# Shaping a minibinder against an insect ferroxidase

Target, a ferroxidase from Neoptera: MKYRLELLRDQLFVASLSRKLSICTGPLYVPAEGIEPVVFEKICSETLESLFEYFEELIDQSPQLKGADITFSDGVLTVALGSNYGTYVINRQTPNKQIWLSSPISGPKRYDLELKNGGYWVYKHDGVSLHNLLQNEISKIVDNVDFKSCAHSVV

Starting binder, 65 residues: QRERIRRIRATVRAILRNIFRFLPSGDDEYDEWLAFAVEIAVKLLKAANTITRRTRRRLLALLRQ

Predicted structure:
Amino acid sequence: MKYRLELLRDQLFVASLSRKLSICTGPLYVPAEGIEPVVFEKICSETLESLFEYFEELIDQSPQLKGADITFSDGVLTVALGSNYGTYVINRQTPNKQIWLSSPISGPKRYDLELKNGGYWVYKHDGVSLHNLLQNEISKIVDNVDFKSCAHSVV
Amino acid sequence: QRERIRRIRATVRAILRNIFRFLPSGDDEYDEWLAFAVEIAVKLLKAANTITRRTRRRLLALLRQ
């Protein structure tokens, strides 16, 4: 009971600090309408768990990635590919019902959940899915990459 | 514990590097992405089950620089 209340308090504190760190015209938070939170959480968890497992496999099988480090904790997937290739961070962003990506090649992007075909993640500005972006970028580093094998990639 | 904190710092630094490289400071999303880096730091410290109020304050102050 007390531990759960402390966690909630800490999360509210961080959310408050995040808003106070907006200085000029902070971006408007607009929740995705029509997606149930339970559906978002399920699809997002499946997506991130599948990506974590696939990146583990890629790192294990790829000599170019020797020394790479991957962690997945609390909805945050960090894929450190070394100084030559950089670090990807892929995060569940529950208030926005989005996945947020920090790519060392293409920079920060926010992905919306599209429910068609069982759910997949799309960047609204160019229509490219999260998994297609990763396919294009990671294919430049390792051979035989197939992010379509991951959950919620594009069915 | 020290290794976990080191990984958290590395994750946050990678996000900040990408923000500074790809988003000019006047961009509409700039401040939200800075807040994102703080959220990541706090999320990961909570998962470590050892956040003190003092450690959280120090981390937030460091990220403001």

The binder's first two helices lie across the target's strands, around Val76, Val89 and Trp100, and reach its loop from Ser103 to Gly107. All structures and binding effects here are computed predictions, not laboratory measurements. Changes are always in the binder, and the residues they contact are the target's. The starting design is the first lead.

## 1. W33I

Problem: Trp33, in helix 2, rests against target Trp100, Pro108 and Lys109. What does W33I do?

Solution: The predicted effect is negative, and no reliable pose emerges. Isoleucine probably cannot cover the surface that the broad indole ring does.

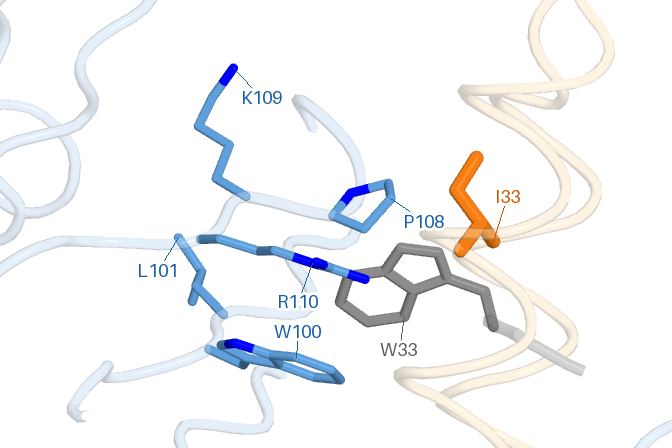
W33I beside target Trp100, Pro108 and Lys109, with the old side chain gray, the new one orange and target residues blue. Only one of the repeated predictions is pictured each time, with dashes for its possible hydrogen bonds; the discussion ignores those that don't recur across predictions.

## 2. E39K, I40H

Problem: Glu39 hydrogen-bonds to target Gln93, and Ile40 touches Val76 and Asn91. How do E39K and I40H fare?

Solution: The variant comes out behind in the prediction, with its placement uncertain. Either the reversed charge or a polar ring against Val76 could be responsible.

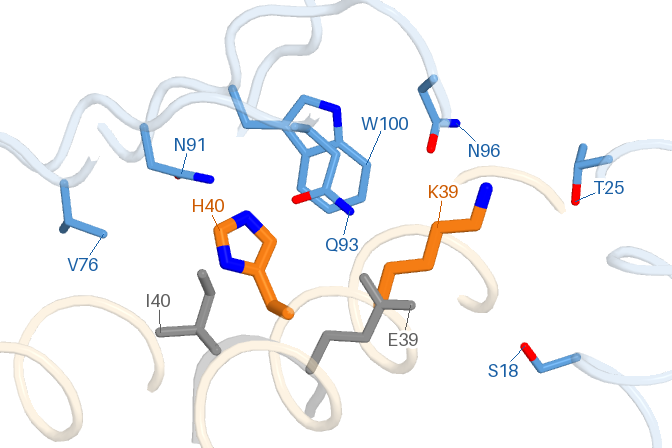
E39K and I40H with target Val76, Asn91 and Gln93.

## 3. I40V

Problem: What if I40V alone shortens the side chain touching target Val76 and Asn91?

Solution: The predicted effect is positive, making this the current lead. Valine keeps both contacts as the binder shifts, so a smaller nonpolar group may let helix 2 settle more comfortably.

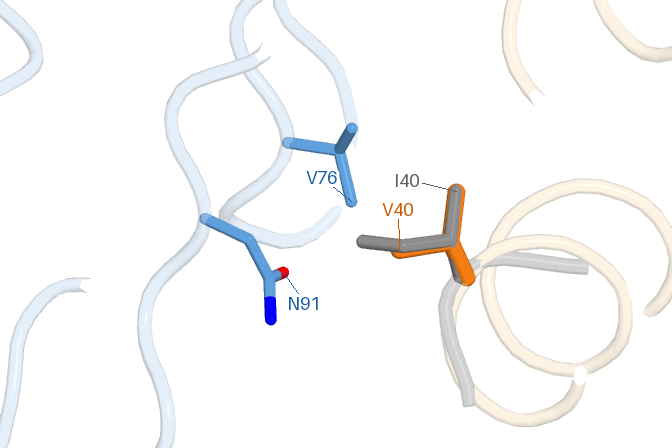
I40V with target Val76 and Asn91.

## 4. K43I, T50E

Problem: Lys43 touches target Asp74 and hydrogen-bonds to Asn91 and the backbone of Arg92, whose positive charge lies close. Thr50 has no steady contact. What follows from K43I and T50E?

Solution: The prediction is essentially level, so the lead stays. Ile43 only grazes Asp74 and Val76, and Glu50 makes no lasting contact. Relief from charge repulsion may offset the lost bonds.

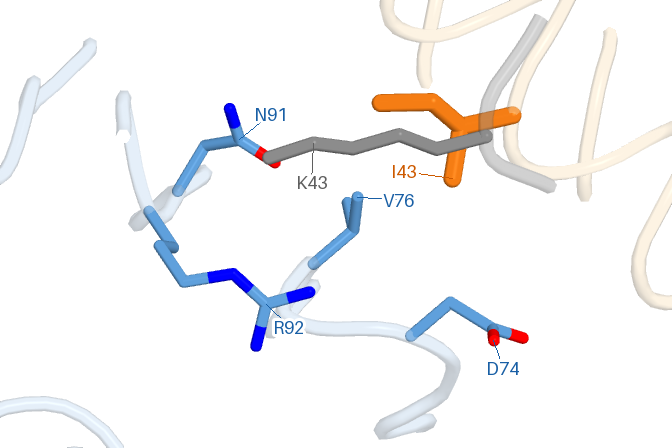
K43I with target Asp74, Val76, Asn91 and Arg92.

## 5. N18V

Problem: Asn18, in helix 1, hydrogen-bonds to target Ser102 and the Ser103 backbone. How does N18V compare?

Solution: It comes out ahead in the prediction and becomes the current lead. In a shifted pose, Val18 sits against Gly107. A compact nonpolar group may suit this loop better, since hydrogen bonds must repay the cost of shedding water.

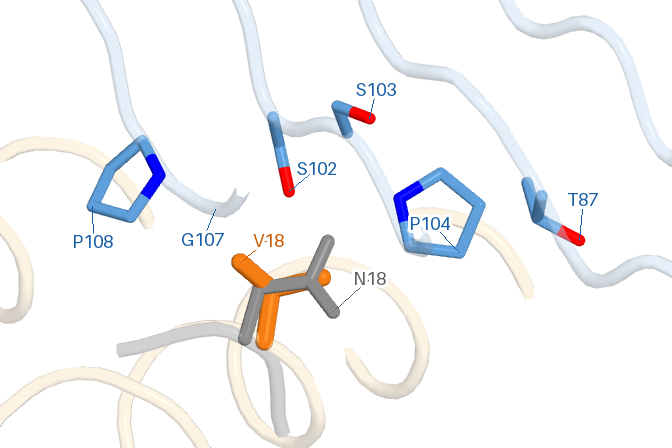
N18V with target Ser102, Ser103 and Gly107.

## 6. A35V

Problem: Ala35, in helix 2, has no steady target contact. Does A35V matter?

Solution: The predicted effect is neutral, and the lead is unchanged. The pose moves, but valine also finds no partner.

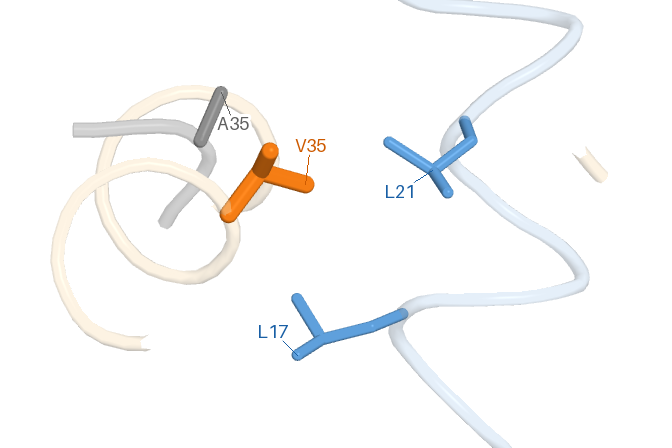
A35V with target Leu17 and Leu21.

## 7. L23K, A35S

Problem: Leu23, in a binder loop, leans on target Pro108, while Ala35 is free. What do L23K and A35S bring?

Solution: This pair falls behind in the prediction. Lys23 leaves Pro108, and Ser35 merely brushes Trp100 and Arg110. Losing nonpolar cover on the proline is a plausible cause, though serine may also weaken the helix.

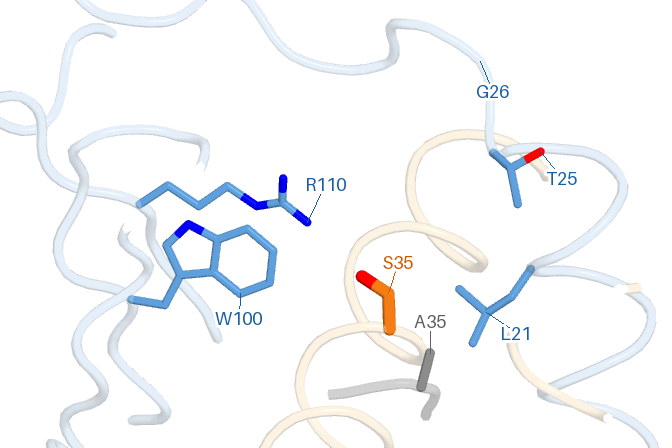
A35S with target Trp100 and Arg110.

## 8. D27S, F36W

Problem: Loop residue Asp27 has no steady contact, and Phe36 lies on target Asn91 and Trp100. What happens with D27S and F36W?

Solution: The predicted effect is positive, and both changes enter the current lead. Trp36 additionally reaches Val89, Gln93 and Ser102 and hydrogen-bonds to Asn91, while binder Lys43 loses its bond there. Ser27 stays free. The wider ring may help, but neither change is tested alone.

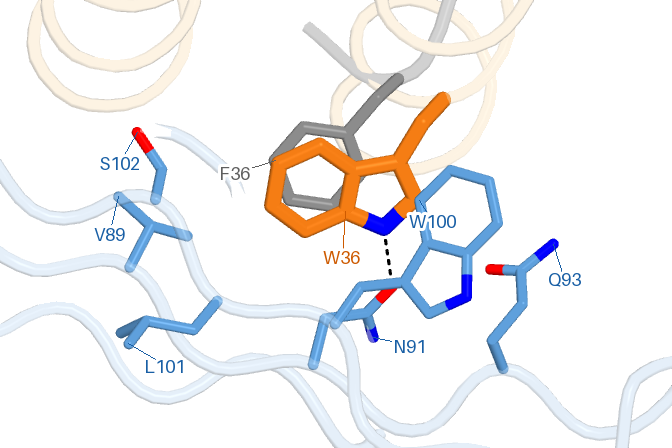
F36W with target Val89, Asn91, Gln93, Trp100 and Ser102.

## 9. E29D, W36R

Problem: Glu29 forms a salt bridge with target Arg110, and Trp36 covers the patch around Trp100. How do E29D and W36R fare?

Solution: The variant comes out far behind in the prediction, without a dependable pose. Aspartate may be too short for the bridge, and arginine may bury a charge near Trp100.

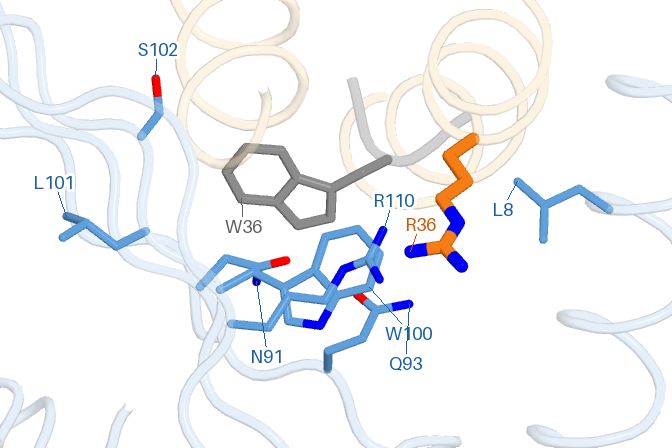
W36R, overlaid on the lead's pose, with target Asn91, Trp100 and Arg110.

## 10. E29V, E39R

Problem: Glu29 pairs with target Arg110, and Glu39 with Gln93. What about E29V and E39R?

Solution: The predicted effect is strongly negative, and the binder cannot be placed with confidence. Valine cannot form the salt bridge, and arginine brings positive charge toward a region containing target Arg92. Either could contribute.

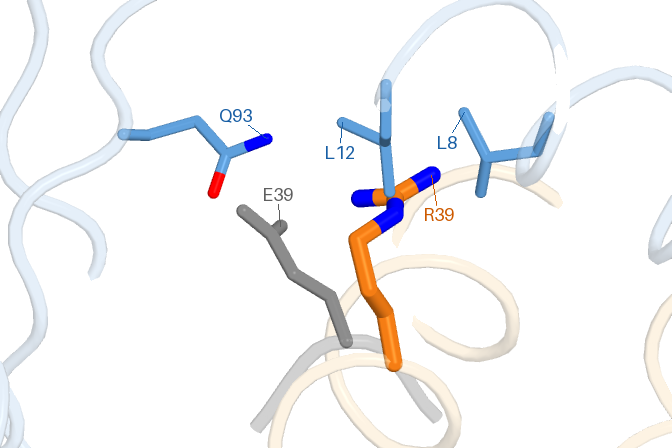
E39R, overlaid on the lead's pose, with target Gln93.

## 11. W36L

Problem: Trp36 spans target Val89, Asn91, Gln93, Trp100 and Ser102. What does W36L do alone?

Solution: The prediction hardly moves, and the lead keeps tryptophan. Leu36 retains only Gln93 and Trp100 in a shifted pose, suggesting that the indole's extra reach and hydrogen bond are dispensable.

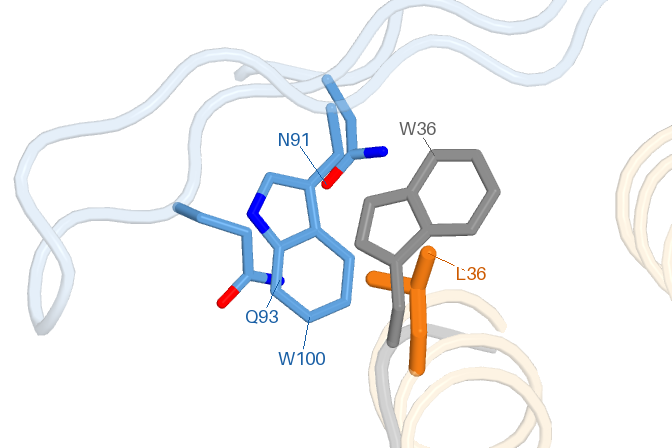
W36L with target Asn91, Gln93 and Trp100.

## 12. F22Q, D31S, K43N

Problem: Phe22 lies along target Ile105 to Pro108, Asp31 is free, and Lys43 meets Asp74, Val76 and Arg92. What comes of F22Q, D31S and K43N?

Solution: Together they come out behind in the prediction. Gln22 hydrogen-bonds to the Gly107 backbone, Ser31 skims Cys24 and Leu28, and Asn43 scarcely reaches Asp74. Lost ring packing may be part of the cost.

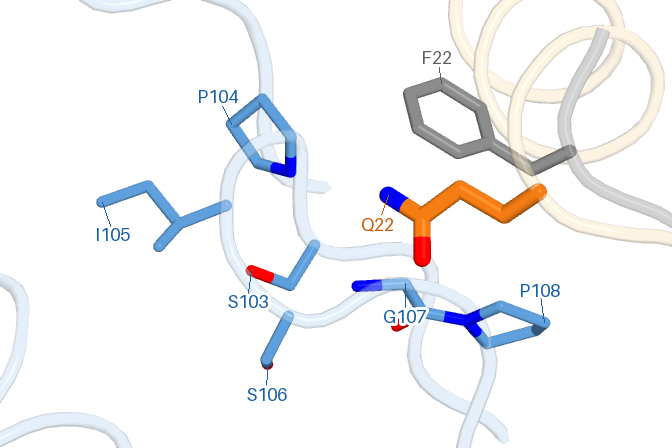
F22Q with the target stretch from Ser103 to Pro108.

## 13. R4K, I8T, L63V

Problem: Arg4 and Ile8 in helix 1, and Leu63 in helix 3, lack steady target contacts. What do R4K, I8T and L63V do?

Solution: The predicted effect is positive, and all three join the current lead. None gains a contact, but the pose shifts and binder Asn49 and Thr50 now hydrogen-bond to target Ser73. The benefit is probably indirect and cannot be assigned to one change.

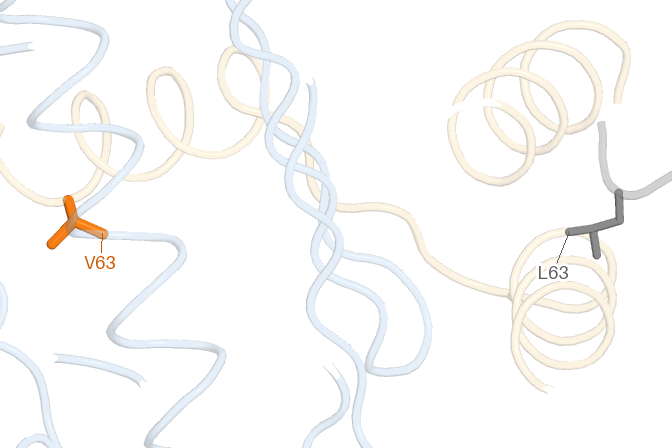
L63V, with no target residue near enough to draw.

## 14. T11A, F22Y, R56L

Problem: Thr11 hydrogen-bonds to target Thr78 and touches Val89. Phe22 lines Pro104 to Pro108, and Arg56 forms salt bridges with target Glu53 and Glu56. How do T11A, F22Y and R56L fare?

Solution: The predicted effect is negative. Ala11 keeps only faint contact and Leu56 none that lasts, while Tyr22 stays on the loop and bonds to the Ile105 backbone. The lost polar interactions may outweigh that new bond.

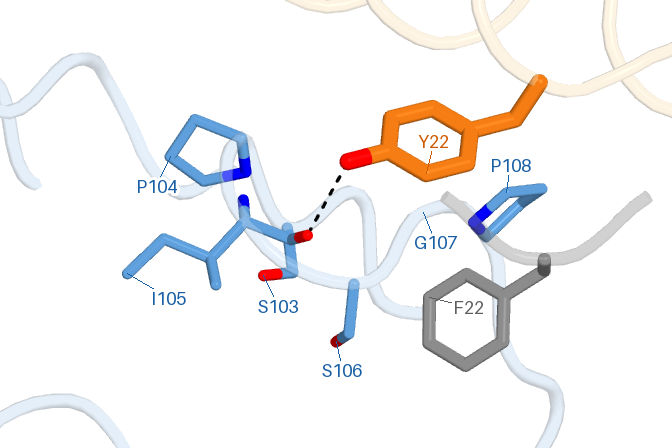
F22Y with the target stretch from Ser103 to Pro108.

## 15. I19T, R53P

Problem: Ile19 has no steady contact. Arg53, in helix 3, forms a salt bridge with target Asp60 and a backbone hydrogen bond with Ile70. What follows from I19T and R53P?

Solution: The prediction puts this variant behind. Neither new residue holds onto the target. Proline lacks both a charge and a backbone NH, which could explain the loss, though Thr19 may also disturb the fold.

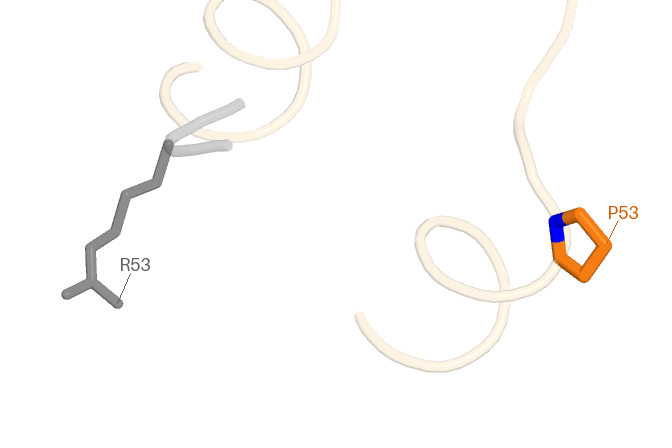
R53P, with no target residue near enough to draw.

## 16. R2I, W36H, N49Y

Problem: Arg2 is free, Trp36 covers the target's Trp100 patch, and Asn49 bonds to Ser73 through its backbone. What do R2I, W36H and N49Y do?

Solution: The variant draws about level in the prediction and is not kept. His36 touches Asn91 and Trp100, Tyr49 preserves the backbone bond, and Ile2 stays free. A smaller ring seems adequate at position 36.

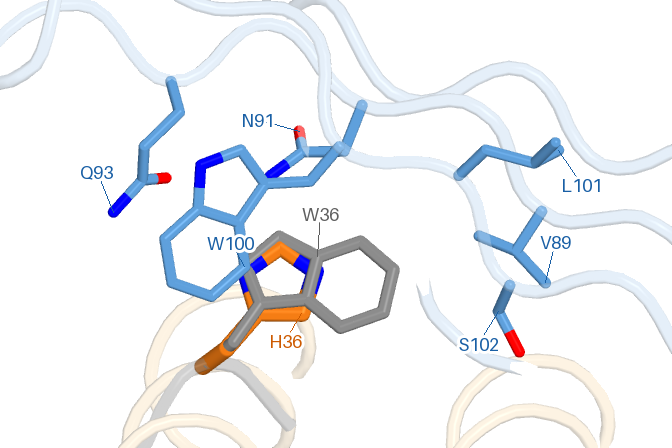
W36H with target Asn91 and Trp100.

## 17. R9Y, F22L

Problem: Binder Arg9 has no steady contact, whereas Phe22 lines target Pro104 to Pro108. How do R9Y and F22L compare?

Solution: They come out behind in the prediction. Tyr9 finds no partner, and Leu22 only skims Ser103 to Gly107. A flat ring probably fits this loop better than a branched chain, although F22L is not isolated.

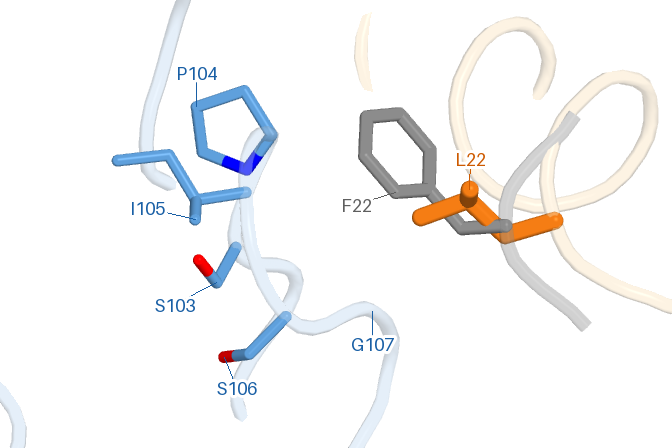
F22L with the target stretch from Ser103 to Gly107.

## 18. R2A, I5V

Problem: Arg2 and Ile5, early in helix 1, have no steady target contacts. Do R2A and I5V matter?

Solution: The predicted effect is negligible, and the lead stands. Both positions remain off the interface.

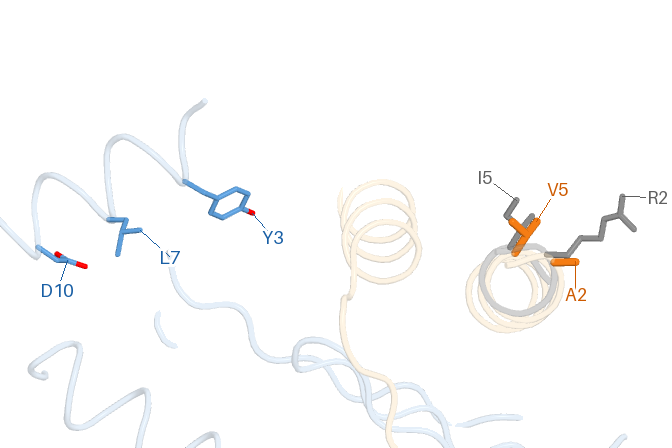
R2A and I5V with target Tyr3, Leu7 and Asp10.

## What this target wants

The best design is variant 13, carrying R4K, I8T, N18V, D27S, F36W, I40V and L63V. It comes out far ahead of the start in the prediction, with a confidently modelled interface.

Final sequence: QREKIRRTRATVRAILRVIFRFLPSGSDEYDEWLAWAVEVAVKLLKAANTITRRTRRRLLALVRQ

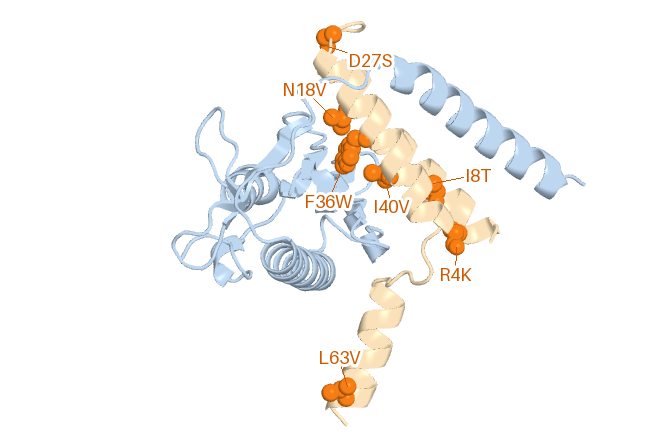
The final complex, with the target pale blue, the binder pale orange and side chains that differ from the start as orange spheres.

The predictions favor a largely nonpolar center: binder Trp33 against target Trp100 and Pro108, and compact valines at 18 and 40 against target Gly107 and Val76. Binder position 36 accepts tryptophan, leucine and apparently histidine. On evidence from combined changes, they also favor binder Phe22 along the target's loop and Leu23 on its Pro108.

Around this center, the favored design pairs binder Glu29 and Glu32 with target Arg110, Glu39 with Gln93, and Thr11 with Thr78. Binder Arg53, Arg56 and Arg57 face the target's acidic helix at Glu53, Glu56 and Asp60, and the preceding binder loop bonds to target Phe72 and Ser73.

The predictions argue against isoleucine at binder position 33. Less certainly, because these changes come with others, they discourage positive charge at 23, 36 or 39, histidine at 40, proline at 53, and replacing Phe22 or Glu29.